# Shaping a minibinder interface on trehalose 6-phosphate phosphatase

The starting design was a 90-residue minibinder that laid its first helix and part of its β-sheet against trehalose 6-phosphate phosphatase from Actinomycetota. Nothing was tested at the bench: all structures and effects on binding are a model's predictions.

Target sequence: MLDVDGTLAPIVARPELAEVPEDARVELRRLVGRYGLVACISGRTGADAYRLVGVDGIAYVGVHGLELAPDADAWRAPLRAFADVDWPWVEDKGLTVAFHWREAPDEDAARAELESVADRARASGLEARWGRKVLELRPPVDADKGTAVRTLLAEHGLRRALYAGDDTTDLDAFRGLEGCEVAVRIAVASAESPTGLREAADVIVASPAELVEILRVL

Starting binder sequence: MRIEIEVDSTDNLEMIMKAISRLASEFAKDPDLDVEEVIVRTSDGSPVEIRRMPGGIYVMRVPDGRELRFRLVLFEVDGERRAKVELVSR

Folding the sequences together gives this model.
């Protein structure tokens, strides 16, 4: 027997939004009143996600699930020490600190300076991850969008869920739905989307506007 | 060909998933098979319907009268043929 009550229906959009369309907000407000949980799981802080989406009654989980991880808060103070490093392009999300070097005039020298930062962070017990012209410092905590999905499902006693996402980190959220009685995986896909996202999805939409069309029938 | 499924659920998510899954399964087995309609209903008769339109387009209607338009796309995963839903914008 399947029941909609208590179903998790998280919405994650990574489109370039100067604003969230009002028709999306109308549907999100309706879903909050209809389902047991509506959640946004974002790489932004939860506060920034709330500011952009602007819908009450939604669970906003930021920093790729780190904000929901129980042992992450202890690392805010060590991370704050690195936010004060004299670097031109620092992004401080509280639970991560990123050092960008895309605009550095000497990329080899920038990389070498950031290797010293990475060594100091590791000595303090933090993880240092290298991305595309970025060094990111984060807690040594096993957290991603999938762990956030599983935690939310467990806390709310939910076994039926829908998740929508557009990038590689959303594959983690799709895995977080494993074991649900009903799991609907939606890829918001473009030509630039990871190939694995389309392969893992049940439903493919081409845009955030098409995602809103799905929300309307829920 | 017409397909009818009965469920006990009262939520749209379950009915939609059952309708789409059944249609996708039949399409993956035989893409030339003419499935004209899939109906999924609760015991109280409030159905989700999928109907086939010209051009390989399907229209799904939910109990409150809202509609989605989509097509099916064949994929192969680990040697198994599968079908997935792609929405068709207006």

The binder's sixth strand ran alongside a target strand, with binder Val85 and Leu87 making backbone hydrogen bonds to target Ile204. From the binder's first helix, Leu13 and Met17 covered a hydrophobic patch formed by target Leu162, Val182 and Val184. Binder Ile16, Val62 and Leu68 gathered around Val217 in the target's C-terminal helix.

Each design was made from, and compared with, the best sequence found up to that point, called the parent sequence.

## The sheet and the target's C-terminal helix

The first design had arginine in place of Leu87, whose side chain had rested against target Val205, Glu210 and Ile214. The edit was predicted to be strongly deleterious. Arginine kept the backbone hydrogen bond and formed a salt bridge with target Glu213, but no longer reached Ile214. Binder Arg90 lost its own bridge to Glu213, and binder Leu68 came away from target Val217. Probably the new ion pair merely replaced an old one, while bringing a charge into a partly hydrophobic site.

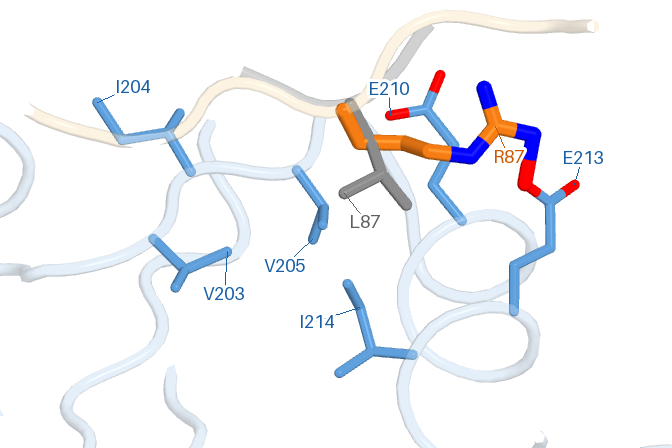
Arginine (orange) in place of binder Leu87 (gray), with target residues including Val205, Glu210, Glu213 and Ile214 in blue. Dashes in these pictures mark polar contacts in a single prediction; the text counts only contacts that most of the models share.

The next design had lysine in place of Arg66, on the fifth strand. The arginine had formed a salt bridge with target Glu27 and a hydrogen bond to the backbone of target Arg216, close to the positive charges of that residue and target Arg30. Predicted binding was essentially unchanged. Lysine retained the hydrogen bond and the packing against Arg216 but lost the salt bridge, which suggested that this ion pair was worth little amid so much like charge.

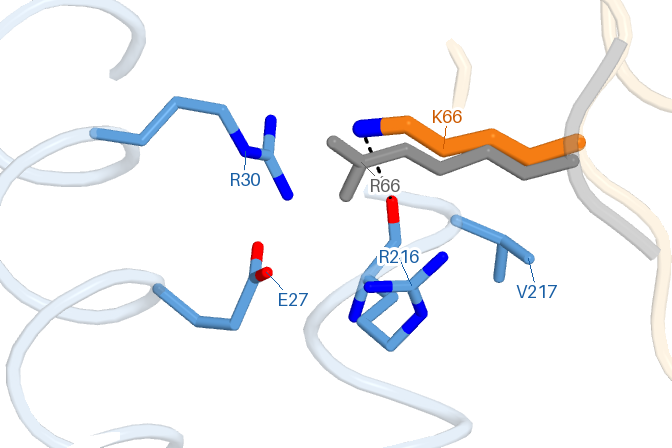
Lysine in place of binder Arg66, with target Glu27, Arg30, Arg216 and Val217.

## The first helix and the loop before it

Proline was then put in place of Leu13, which had lain against target Leu162 and Val184. Predicted affinity was lower. The proline touched target Tyr35 and Leu218 instead, and binder Asn12 lost its contact with Leu218. Leaving the hydrophobic patch was the likely cost, and proline, which lacks a backbone amide hydrogen, may also have altered the start of the helix.

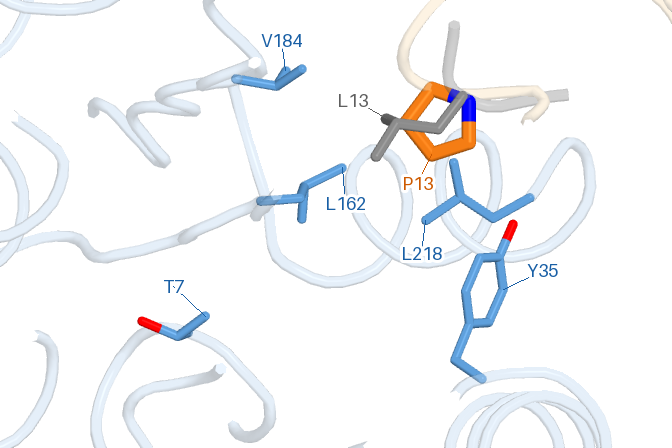
Proline in place of binder Leu13, with target Tyr35, Leu162, Val184 and Leu218.

Another design carried tyrosine in place of Met15, a helix residue without a lasting contact to the target. The edit was predicted to be neutral. Tyrosine found no partner either, so its larger surface apparently added nothing to the interface.

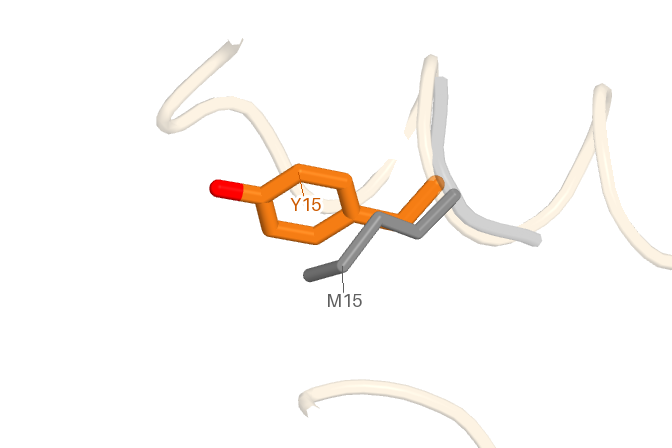
Tyrosine in place of binder Met15, with no target residue near enough to show.

In the preceding loop, phenylalanine went in place of Ser9, which likewise had no consistent target contact. Predicted binding stayed about the same. The ring did not settle against the target, and a hydrophobic group generally helps only when binding buries it.

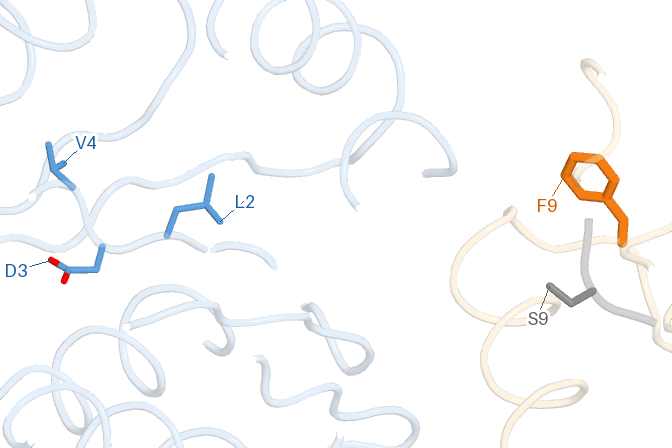
Phenylalanine in place of binder Ser9, with target Leu2, Asp3 and Val4.

## The paired strand and the periphery

The next design had tyrosine in place of Leu87, the strand residue lying against target Val205, Glu210 and Ile214. This edit was predicted to be beneficial, and the design became the parent sequence. Tyrosine preserved the backbone bond to target Ile204 and the contacts with Val205 and Glu210, while exchanging Ile214 for Glu213. Its ring may have suited the aliphatic stems of the glutamates, and tyrosine also favors the β-strand conformation needed for backbone pairing.

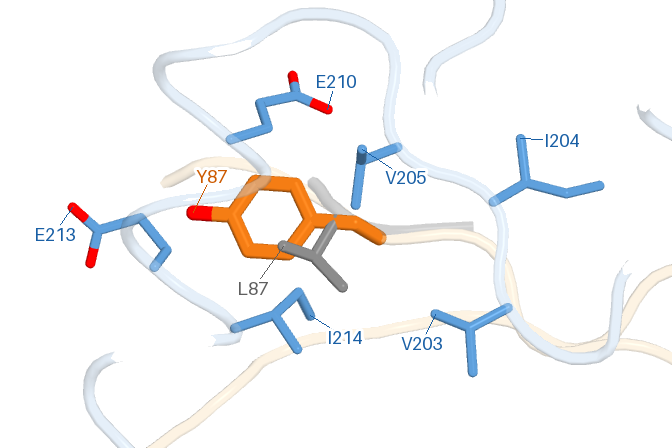
Tyrosine in place of binder Leu87, with target Ile204, Val205, Glu210, Glu213 and Ile214.

Glutamate was put in place of Asp8, a loop residue that had not engaged the target. The edit was predicted to be neutral. The longer side chain carried the same charge and still made no stable contact, which probably accounted for the result.

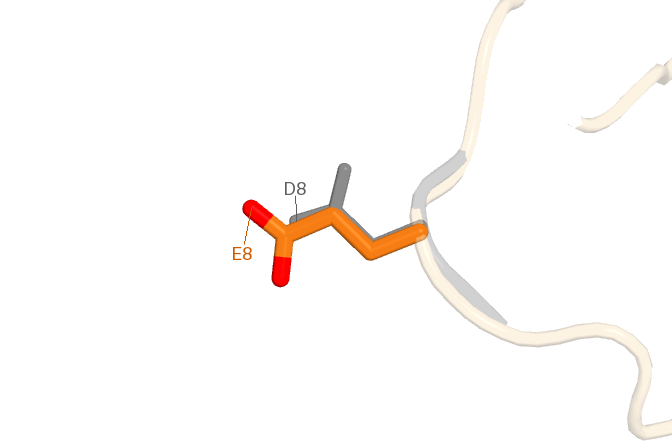
Glutamate in place of binder Asp8, with no target residue close enough to draw.

Methionine was then tried in place of Tyr87, whose ring had met target Val205, Glu210 and Glu213. Predicted binding was reduced, and tyrosine was retained. Methionine kept the backbone bond and touched target Val205 and Ile214, but neither glutamate. A flexible side chain with a weaker preference for strands may have supported this edge of the sheet less well.

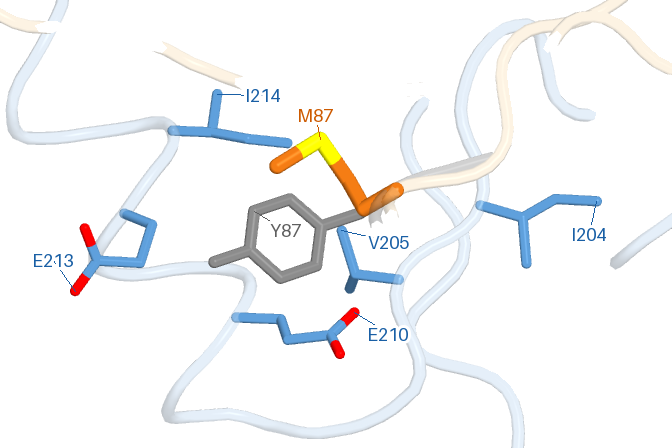
Methionine in place of binder Tyr87, with target Ile204, Val205, Glu210, Glu213 and Ile214.

The following design had histidine in place of Lys18, a helix residue with no regular partner on the target. Predicted affinity was about the same. Histidine also stayed out of contact. Binder Asp11, Asn12 and Leu13 picked up contacts around target Arg34 and Tyr35, apparently without net benefit.

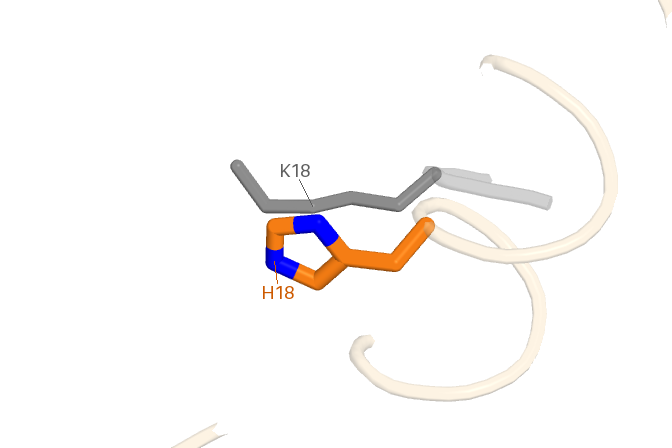
Histidine in place of binder Lys18, with no target residue near enough to show.

## The face of the sheet

Alanine was put in place of Arg66, which in this parent sequence paired with target Glu27 and leaned against target Arg216. The edit was predicted to be harmless. Alanine gave up both contacts and touched target Val217, as did binder Met60, while binder Asp64 formed a salt bridge with target Arg34. Either these contacts compensated, or the arginine had contributed little, as the lysine design had suggested.

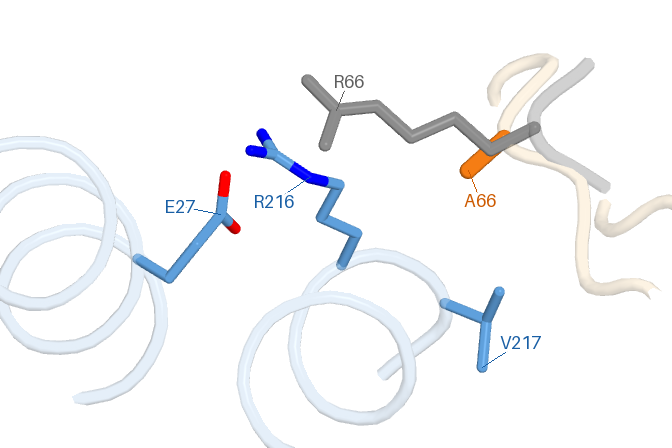
Alanine in place of binder Arg66, with target Glu27, Arg216 and Val217.

One design combined glutamate in place of Met60 with arginine in place of Glu86. The old residues had only grazed target Val217 and Ile204, respectively. Together the edits were expected to reduce affinity greatly. The binder could not be placed reliably on the target, so no new contacts could be read. A charge at position 60 might have disturbed hydrophobic packing, or the charge reversal at position 86 might have repelled nearby target Arg198, but the two effects could not be separated.

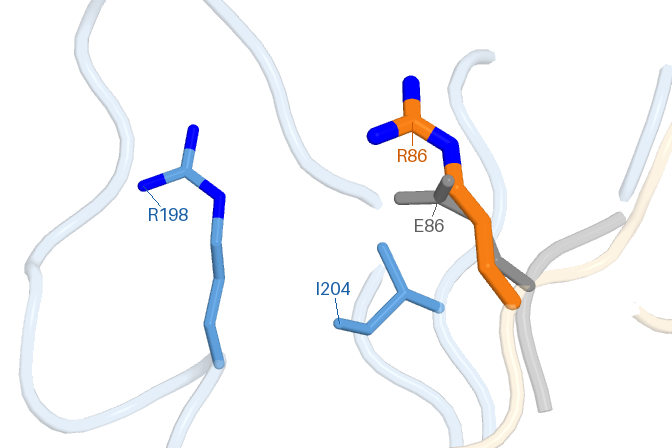
Arginine in place of binder Glu86, with target Arg198 and Ile204.

## The helix over the hydrophobic patch

Aspartate went in place of Glu14, which had formed a salt bridge with target Arg160 and rested on target Val182. Predicted binding was essentially unchanged. The shorter aspartate only brushed those residues, implying that this salt bridge was also dispensable.

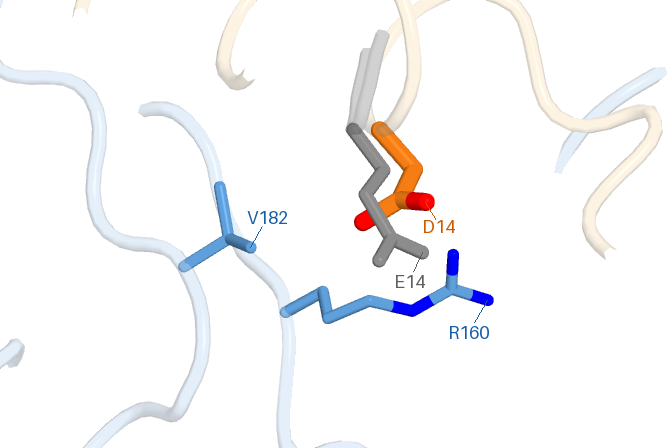
Aspartate in place of binder Glu14, with target Arg160 and Val182.

One helical turn further on, leucine was put in place of Met17, which had covered target Val182 and Val184. The edit was predicted to be harmful. Leucine touched the same valines, although binder Leu68 lost its contact with target Glu213. The contacts did not clearly explain the loss; a branched side chain may have fitted less well than a long, unbranched one.

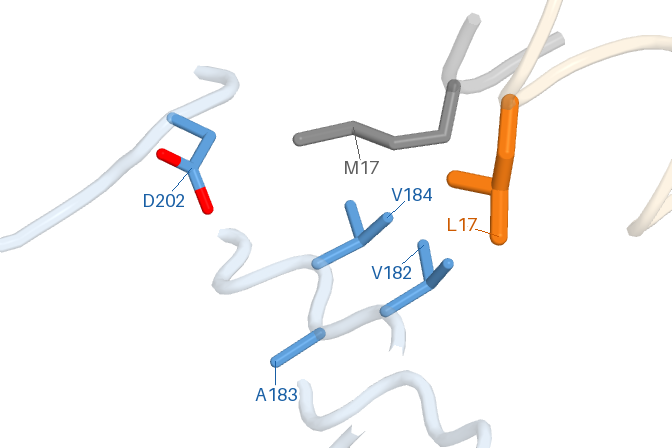
Leucine in place of binder Met17, with target Val182, Ala183, Val184 and Asp202.

## The fifth and sixth strands

The next design had leucine in place of both Arg66 and Glu67. The arginine had contacted target Glu27 and Arg216, whereas the glutamate had scarcely reached target Val217. The pair was predicted to be neutral. Leu66 lay against Arg216 and Val217, Leu67 remained marginal, and binder Ser9 and Asp11 gained polar contacts with target Arg160. Position 66 thus appeared to accept charged, small and hydrophobic residues alike.

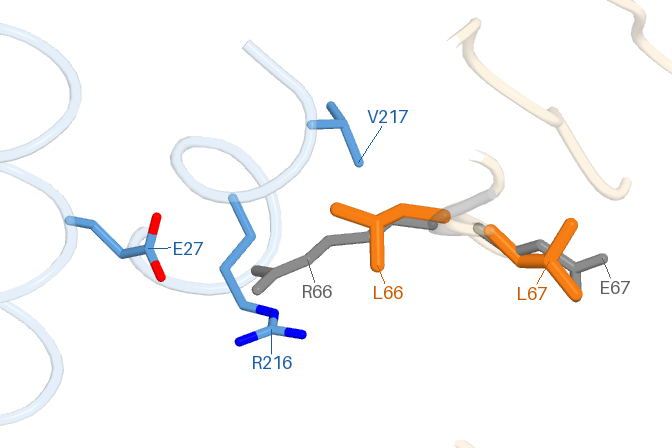
Leucines in place of binder Arg66 and Glu67, with target Glu27, Arg216 and Val217.

Valine was tried in place of Tyr87, removing the ring that lay against target Val205, Glu210 and Glu213. Predicted binding was about the same, and the parent sequence kept tyrosine. Valine maintained the backbone bond and touched target Val205, Glu210 and Ile214, just as the original leucine had, so these contacts alone did not explain the preferences at this position. Valine and tyrosine both favor β-strands more than leucine, methionine or arginine do, which offered a plausible explanation. Gains elsewhere, including a hydrogen bond from binder Ser89 to target Glu210, may also have contributed.

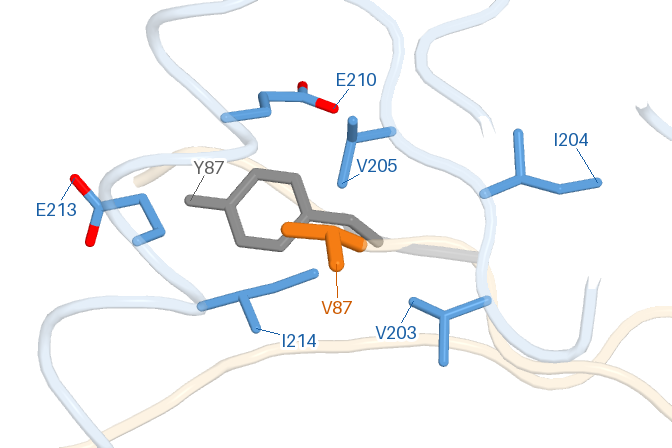
Valine in place of binder Tyr87, with target Ile204, Val205, Glu210, Glu213 and Ile214.

Another design paired glutamine in place of Asp64, a loop residue without a persistent target contact, with methionine in place of Glu67, at the fringe of target Val217. These edits were predicted to be neutral. Glutamine made no lasting contact and methionine only skimmed Val217, so both probably lay too far out to matter.

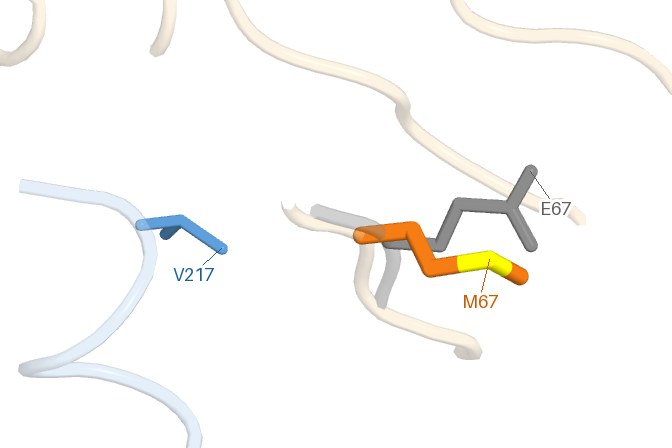
Methionine in place of binder Glu67, with target Val217.

## The rim of the hydrophobic patch

Aspartate in place of Glu14 was then combined with lysine in place of Met17. The glutamate had contacted target Arg160 and Val182, and the methionine target Val182 and Val184. Predicted binding was improved, and both edits were kept. Asp14 again made only glancing contacts. Lys17 still lay across both valines, but also touched target Ala183, hydrogen-bonded to its backbone and formed a salt bridge with target Asp202. Binder Phe75 gained contacts with target Arg198 and Glu199.

Because Asp14 alone had been neutral in the same parent sequence, lysine was the likely source of the gain. Its unbranched stem could stand in for methionine on the hydrophobic surface while its amino group reached polar partners at the rim, a combination that leucine could not offer.

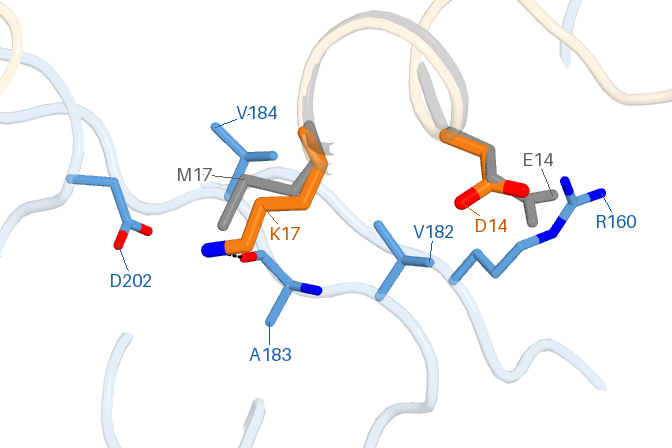
Lysine in place of binder Met17 and aspartate in place of binder Glu14, with target Arg160, Val182, Ala183, Val184 and Asp202.

## The whole interface

This design, carrying Asp14, Lys17 and Tyr87, was the best overall. Its interface was modelled with confidence, and its predicted binding was greatly improved over that of the starting design.

Final binder sequence: MRIEIEVDSTDNLDMIKKAISRLASEFAKDPDLDVEEVIVRTSDGSPVEIRRMPGGIYVMRVPDGRELRFRLVLFEVDGERRAKVEYVSR

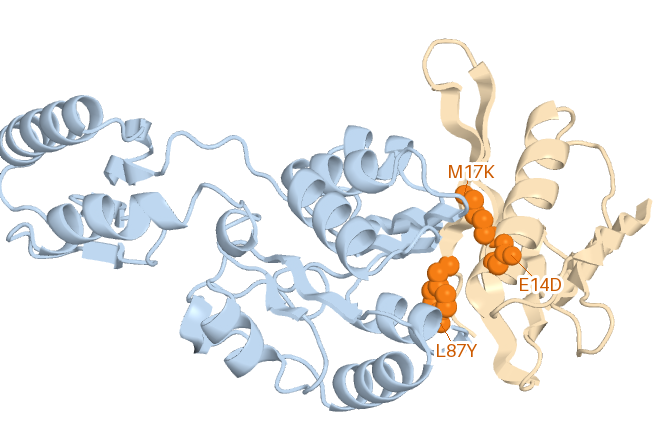
The final complex, with the target pale blue, the binder pale orange and the side chains that differ from the start shown as orange spheres.

The predictions favored a binder that paired a strand with the target, through backbone hydrogen bonds from binder positions 85 and 87 to target Ile204. Position 87 did best with an uncharged, strand-favoring residue, tyrosine or valine. On the helix, they favored leucine at position 13, over target Leu162 and Val184, and lysine at position 17, long enough to cross target Val182 and Val184 and reach Asp202. Hydrophobic binder residues Ile16, Val62 and Leu68 covered the target's C-terminal helix, and binder Phe75 and Lys84 met the region around target Glu199, although none of these was varied.

The predictions disfavored proline at binder position 13, leucine at 17, methionine and especially arginine at 87, and the combination of glutamate at 60 with arginine at 86. They were largely indifferent to the salt bridges from positions 14 and 66, and to edits at positions that did not reach the target. The favored side chains preserved hydrophobic contact while also suiting the local backbone or the polar groups beside it.